Shaping a minibinder against an archaeal DUF1805 protein

The target is a DUF1805 domain-containing protein from Archaea, possibly a single domain of it: MEDFYMIEIRPVEIDGTTVVGVKIGNPDFPENPAIVVLIAKRGLVVCRNFDIDALNERNVTAARVKGLTKIEDALKARIESCTSKARALGVAEGMTGKEALMKLQGGS

The starting design is a 71-residue minibinder: KTYRFPFNYSGSIEKLADFLLKFLEKNAEEIEQLTGVKFELEIDEEFDPEEDFEEQLDKNFKAAMEEALNQ

Predicted starting complex, target first:
Amino acid sequence: MEDFYMIEIRPVEIDGTTVVGVKIGNPDFPENPAIVVLIAKRGLVVCRNFDIDALNERNVTAARVKGLTKIEDALKARIESCTSKARALGVAEGMTGKEALMKLQGGS
Amino acid sequence: KTYRFPFNYSGSIEKLADFLLKFLEKNAEEIEQLTGVKFELEIDEEFDPEEDFEEQLDKNFKAAMEEALNQ
């Protein structure tokens, strides 16, 4: 039996720059999304349904947060782990997703 | 500004996440046209998602994108 999903893609403004927000889930259960991702120029902030160690092995620039029910939650959530390439850009555990996204925009 | 499209899927969330990343990598230019956001997504290893699902998701996204660009 297949499950119904809706994918939502939109720009998200943060402090004078813009990232892409993506949410996948069943709209009848909006507090229980399957996937939330924010896409900055050089990397991603992802929800806990991503395997951060696998992303690291594939050399993806990514940082993971938890507790996301909507795209904007990522801005205030705390980074719990990140890949080596994200760390090279200045991302660290404990910073907010907004701070991590600014690092991942790469323009400083 | 917001682009939404439906799809049906019966696999694991982990495979769905892998497919999403591949989809974003393959369609980065189109997503830039829709959102104004340029990004570089590099993934060193190729996934092997179910081809029917990948094709369905790609068709739905491109249809929504064409509609938005013709406005």

The site includes a target strand running from D3 to P11, hydrophobic strand residues such as V20, V22, I24, I35, I39 and L44, and a region around F50 and R58. The binder pairs its own strand with the first, lays its first helix across the hydrophobic residues, and runs a long loop past target K41 and R58. All structures and binding effects here are predictions from scoring modelled interfaces, not measurements.

Each trial alters the current lead, initially the starting design, and is compared with it.

Q: What does V37A, in the binder's long loop, do?

A: Computed binding is about the same, so the lead stays. Valine lies against target T18, V19 and V20, while alanine keeps only T18 and V19. Binder F39 picks up the contact with V20, which may make up for the smaller side chain.

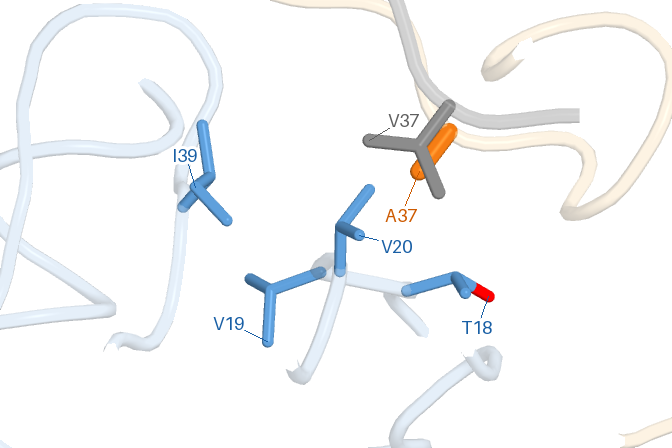
V37A beside target T18, V19, V20 and I39, with the old side chain gray, the new one orange and target residues blue. Dashes in these pictures mark polar contacts in a single prediction; a bond that most other predictions lack is treated as absent in the text.

Q: How does Y9K, in the binder's strand, fare?

A: It is inferior by the score and is dropped. Tyrosine rests against target Y5 and makes a backbone hydrogen bond with target D3. Lysine loses both, only grazing D3, and binder N8 and S10 lose contact with target E2. The ring probably holds this end of the strand in place, which a flexible, charged chain does less well.

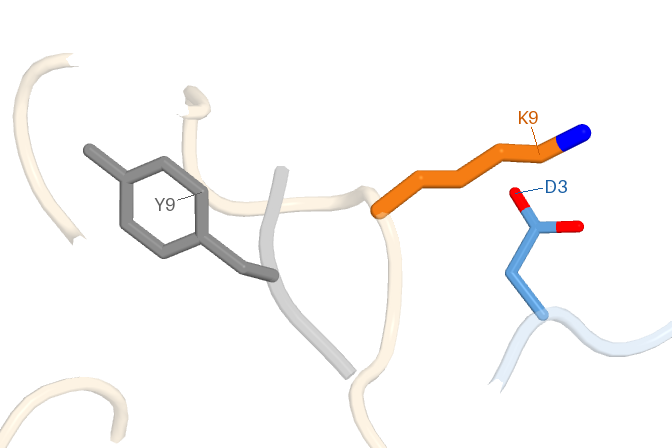
Y9K near target D3, with the old binder laid onto the new pose.

Q: What happens when K1Q, S10G and E55K are made together?

A: Computed binding goes up, and this becomes the current lead. Binder position 1 only brushes target I9, R10 and P11, before and after. At binder position 10, just past the strand, glycine trades serine's contact with target E2 for a faint approach to M1 and E2. Position 55, in the second helix, has no lasting target contact either way. Binder F23 newly meets target I9, but the contacts offer no clear explanation, and no one substitution can take the credit.

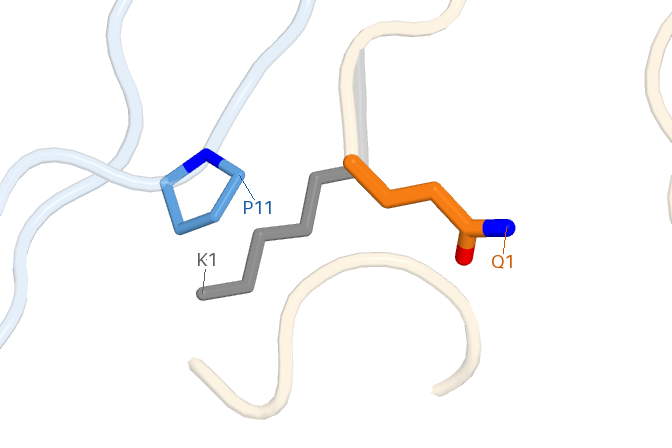
K1Q near target P11.

Q: What comes of Y9F, which removes a hydroxyl from the binder's strand?

A: The score is essentially level, and Y9 stays. Phenylalanine keeps both the contact with target Y5 and the backbone bond to target D3. Taken with the lysine result, this suggests that the ring matters and the hydroxyl is dispensable.

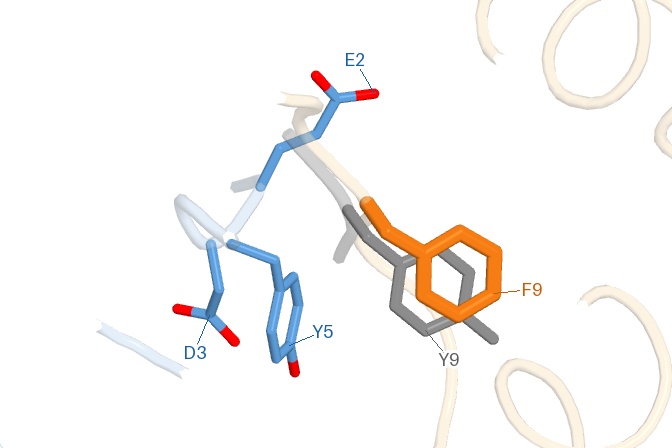
Y9F with target E2, D3 and Y5.

Q: How does F47W, late in the binder's long loop, compare?

A: Computed binding hardly moves, and the lead is unchanged. Phenylalanine leans on target R58, whereas tryptophan finds no consistent partner. Aromatic rings often pair well with arginine, but this particular contact seems to contribute little.

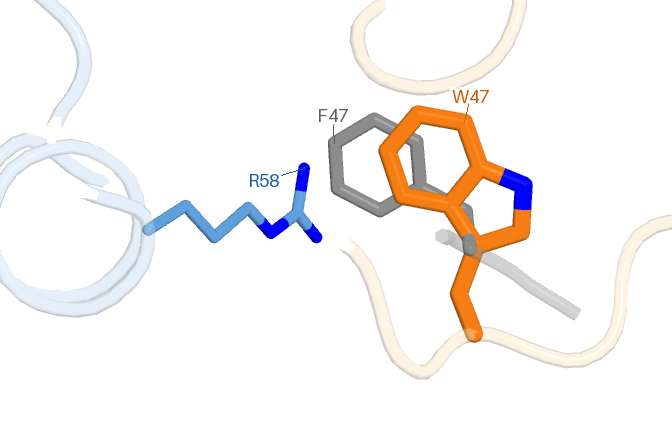
F47W near target R58.

Q: What is the effect of L21F, in the binder's first helix?

A: Computed binding goes down sharply, so L21 stays. Leucine touches target F50, and phenylalanine reaches target L44 and L55 as well, while binder I43 loses target R58. The rigid ring may crowd the space between helix and target and displace the loop. More contacts need not mean a better fit.

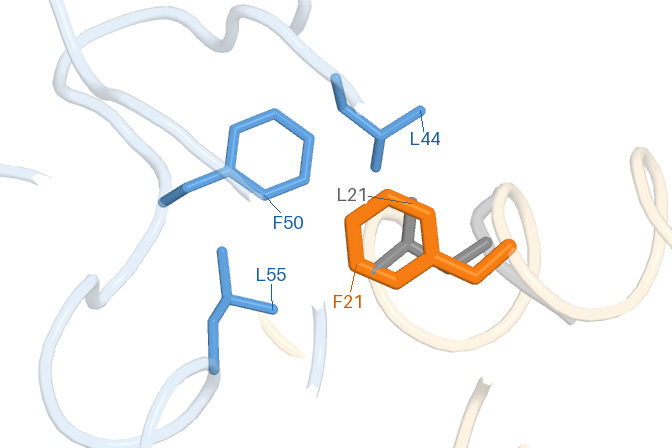
L21F among target L44, F50 and L55.

Q: What follows from Q1Y, at the binder's N-terminus?

A: The variant is far inferior by the score and is set aside. Like glutamine, tyrosine only skims target I9, R10 and P11. Farther off, binder I13 exchanges target N49 for I35, and binder L16 gains target I24. These shifts do not explain so large a drop.

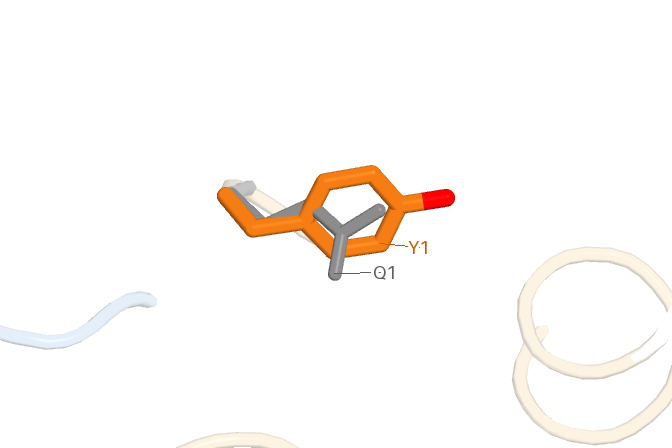
Q1Y, with no target residue close enough to be drawn.

Q: What about G10L, between the binder's strand and first helix?

A: Computed binding goes down, and glycine is kept. Leucine makes real contact with target E2, which glycine hardly reaches. A greasy side chain gains little beside an acidic one, however, and glycine's backbone freedom may suit this connecting loop better.

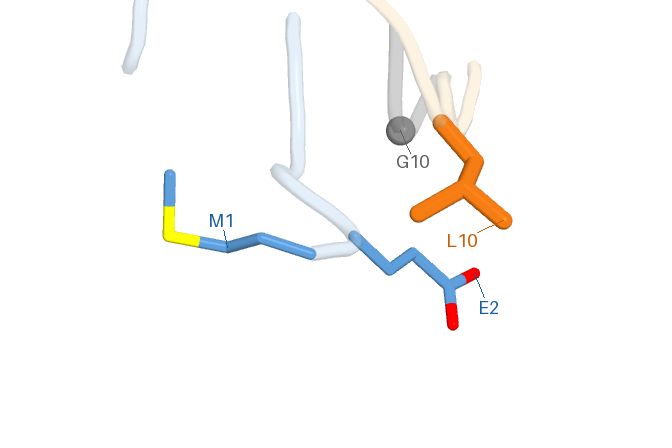
G10L with target M1 and E2.

Q: How do R4T, A17W and F47L fare as a set?

A: The set is inferior by the score and is discarded. In the binder's strand, threonine keeps target E8 but loses M6. In the first helix, tryptophan adds target D51 to alanine's contact with F50, while binder L21 loses F50. In the loop, leucine scarcely reaches target R58, which phenylalanine touched. Crowding around F50 is a plausible cause, but none of these substitutions is tested alone.

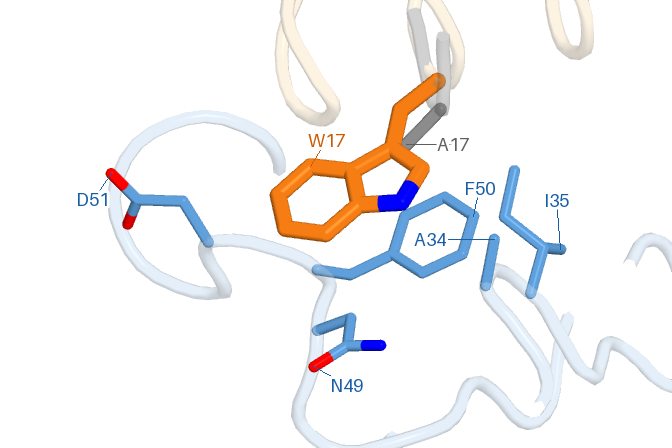
A17W with target A34, I35, N49, F50 and D51.

Q: What results from combining F5R, K38Y and F39D?

A: Computed binding goes down steeply, and the lead stands. Arginine at binder strand position 5 keeps the backbone bond to target I7 but loses the ring's packing against it. In the loop, tyrosine gives up lysine's faint contact with target K41, and aspartate loses phenylalanine's hold on target I39 and K41. Binder T35 and V37 also shed contacts. Putting charges where rings covered hydrophobic surface probably hurts, though the blame cannot be divided.

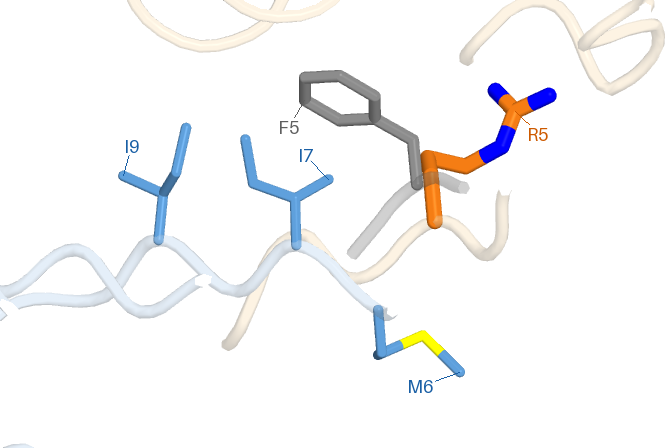
F5R beside target M6, I7 and I9.

Q: What does E42Q, which removes a charge from the binder's loop, do?

A: By the score it is roughly a tie, so E42 remains. The salt bridge with target K85 gives way to glancing contacts with K85, R58, N59 and V60. Water competes with ion pairs at a protein's surface, which may be why this one seems expendable.

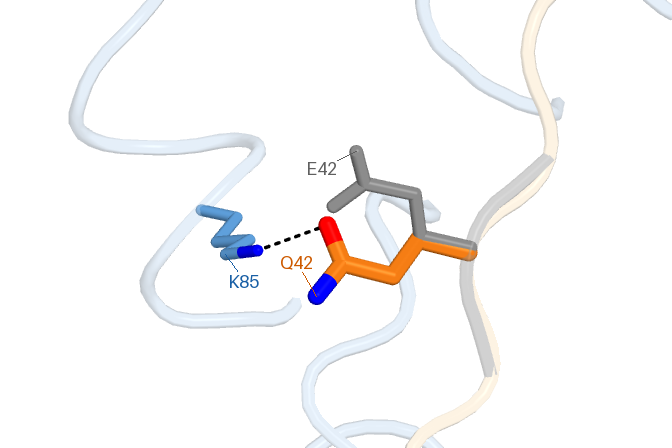
E42Q near target K85.

Q: How does L16G, in the binder's first helix, turn out?

A: It is much inferior by the score and is not kept. Leucine sits against target Y5 and I35, while glycine only grazes target I24 and I35. Binder Y9 also loses its backbone bond to target D3. Removing the side chain likely leaves a cavity and loosens the neighbouring strand, and glycine tends to destabilize helices too.

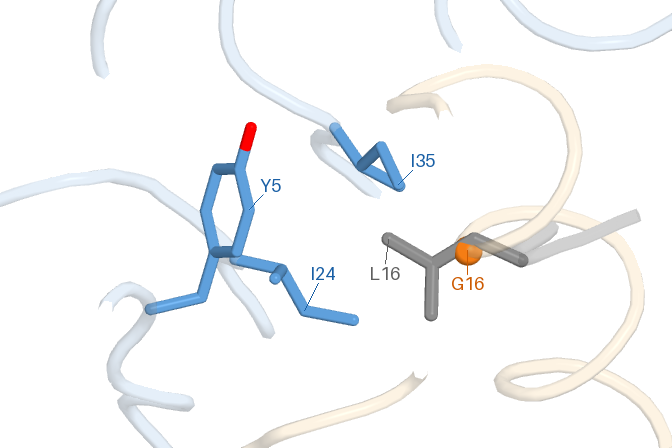
L16G with target Y5, I24 and I35.

Q: What happens with Y3L, at the start of the binder's strand?

A: This design is superior by the score and becomes the current lead. Both residues make a backbone hydrogen bond with target I9, but leucine also nestles against its side chain. That aliphatic fit appears to outweigh binder R4's lost contact with target M6.

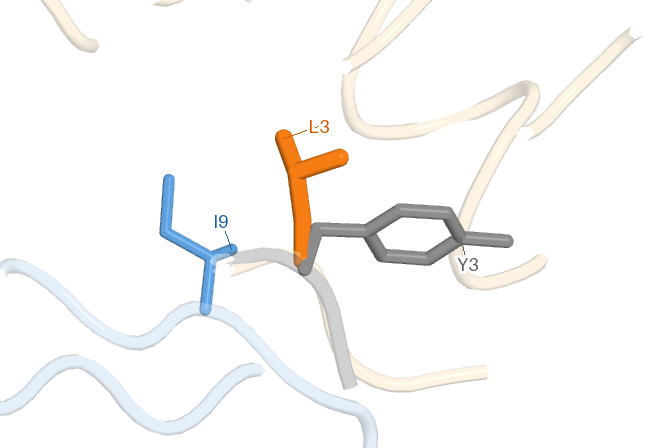
Y3L beside target I9.

Q: What does D44P, in the binder's long loop, bring?

A: Computed binding goes up, and the proline is carried forward. Aspartate hydrogen-bonds to target N59 and to the backbone of target R58, whereas proline simply rests against R58. Binder D18 also loses its salt bridge to R58, among other losses, but binder I13, L21 and L24 gain target I35, L44 and V22, respectively. Proline may stiffen the loop in a shape that lets the helix settle onto the hydrophobic surface.

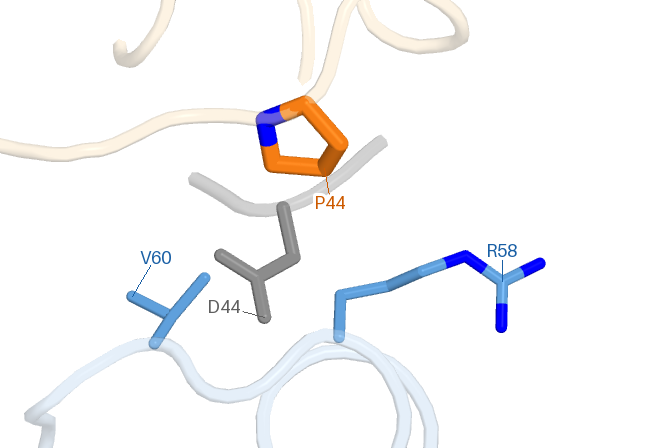
D44P with target R58 and V60, with the old binder laid onto the new pose.

Q: How does E14S, early in the binder's first helix, compare?

A: Computed binding holds about steady, and the lead stays. Both side chains only brush target N49, so the position seems peripheral. Binder I13 and L24 lose target I35 and V22 at no evident cost, a caution against crediting those contacts for the proline's gain.

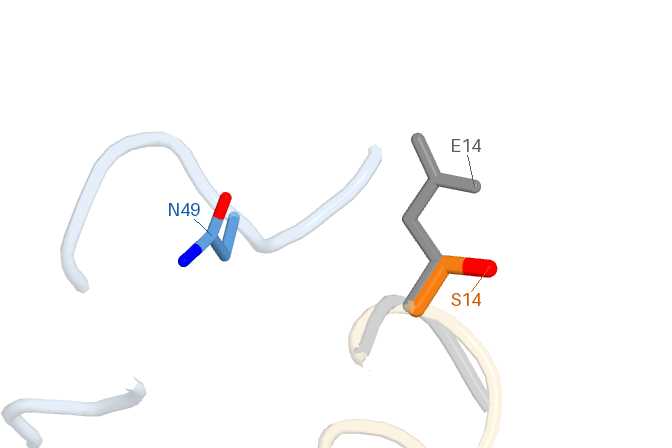
E14S near target N49.

Q: What is the joint effect of Y9F, F39Y and E46D?

A: The score is nearly unchanged, and the trio is not adopted. Binder F9 still engages target D3 and Y5. In the loop, binder Y39 keeps phenylalanine's contacts with target V20, I39 and K41. The shorter D46 retains glutamate's salt bridge to target R58, though not its packing there. Each substitution preserves its main interaction, but small opposing effects could be hidden.

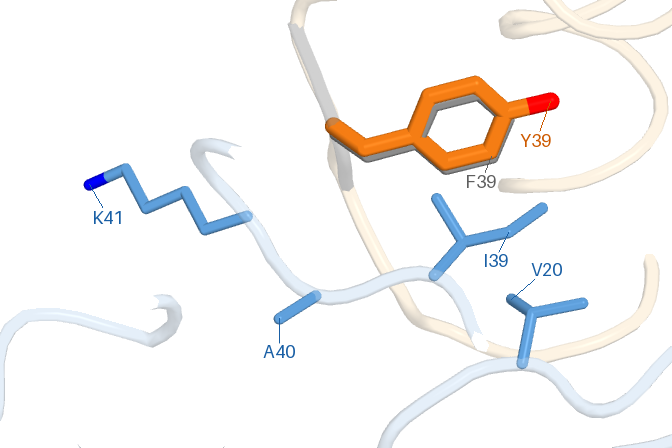
F39Y with target V20, I39, A40 and K41.

Q: And what does F39Y do alone?

A: Computed binding goes down, so F39 stays. The ring still meets target V20, I39 and K41, but its hydroxyl may sit poorly in largely nonpolar surroundings. Elsewhere, binder I13 loses target Y5 and I35, binder F47 loses target L55, and binder E14 nears the like-charged target D51. The previous trial's companion substitutions may have offset the cost, though the contacts do not show how.

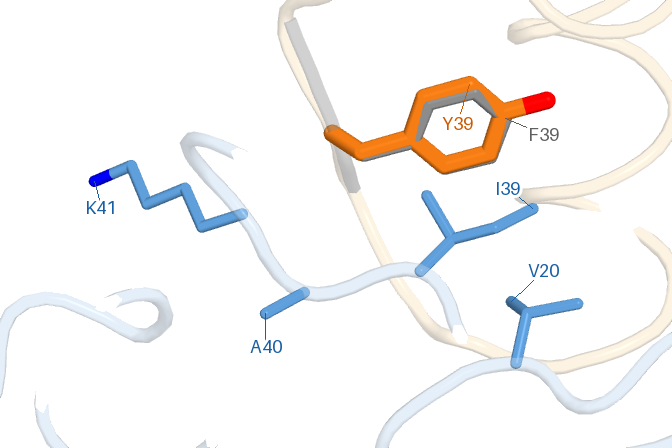
F39Y as a single substitution, with target V20, I39, A40 and K41.

Q: What comes of E46F, in the binder's long loop?

A: It is inferior by the score, and E46 is retained. Phenylalanine still lies against target R58 but cannot form glutamate's salt bridge, and neighbouring binder F47 loses target L55. Since aspartate keeps the bridge in a design that scores level, a negative charge seems useful here.

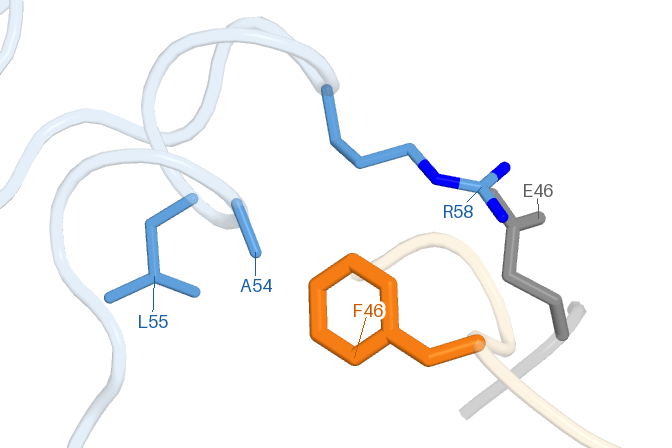
E46F with target A54, L55 and R58.

The best design overall carries K1Q, Y3L, S10G, D44P and E55K. It is far superior to the start by the score, and its interface is predicted with confidence: QTLRFPFNYGGSIEKLADFLLKFLEKNAEEIEQLTGVKFELEIPEEFDPEEDFEKQLDKNFKAAMEEALNQ

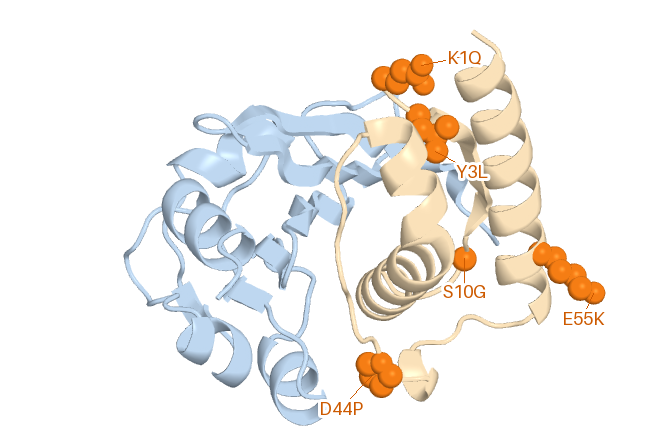
The whole final complex, with the target pale blue, the binder pale orange and side chains that differ from the start as orange spheres.

What does this target want? The predictions favor a binder strand whose positions 3, 5, 7 and 9 pair with the backbone of target I9, I7, Y5 and D3 and also supply nonpolar side chains: leucine at 3, the retained phenylalanines at 5 and 7, and tyrosine or phenylalanine at 9. They favor glycine over leucine at 10, followed by a helix with leucines at 16 and 21 against target I35, L44 and F50. Binder I13, L20 and L24 share that surface but are never varied. In the loop, they favor phenylalanine at 39, proline at 44 and an acidic residue at 46 facing target R58.

Binder positions 14, 37, 42 and 47 tolerate the single substitutions tried. On these predictions, avoid tyrosine at 1, lysine at 9, glycine at 16 and phenylalanine at 21 or 46, and be wary of a hydroxyl at 39 or of charges replacing the rings at 5 and 39.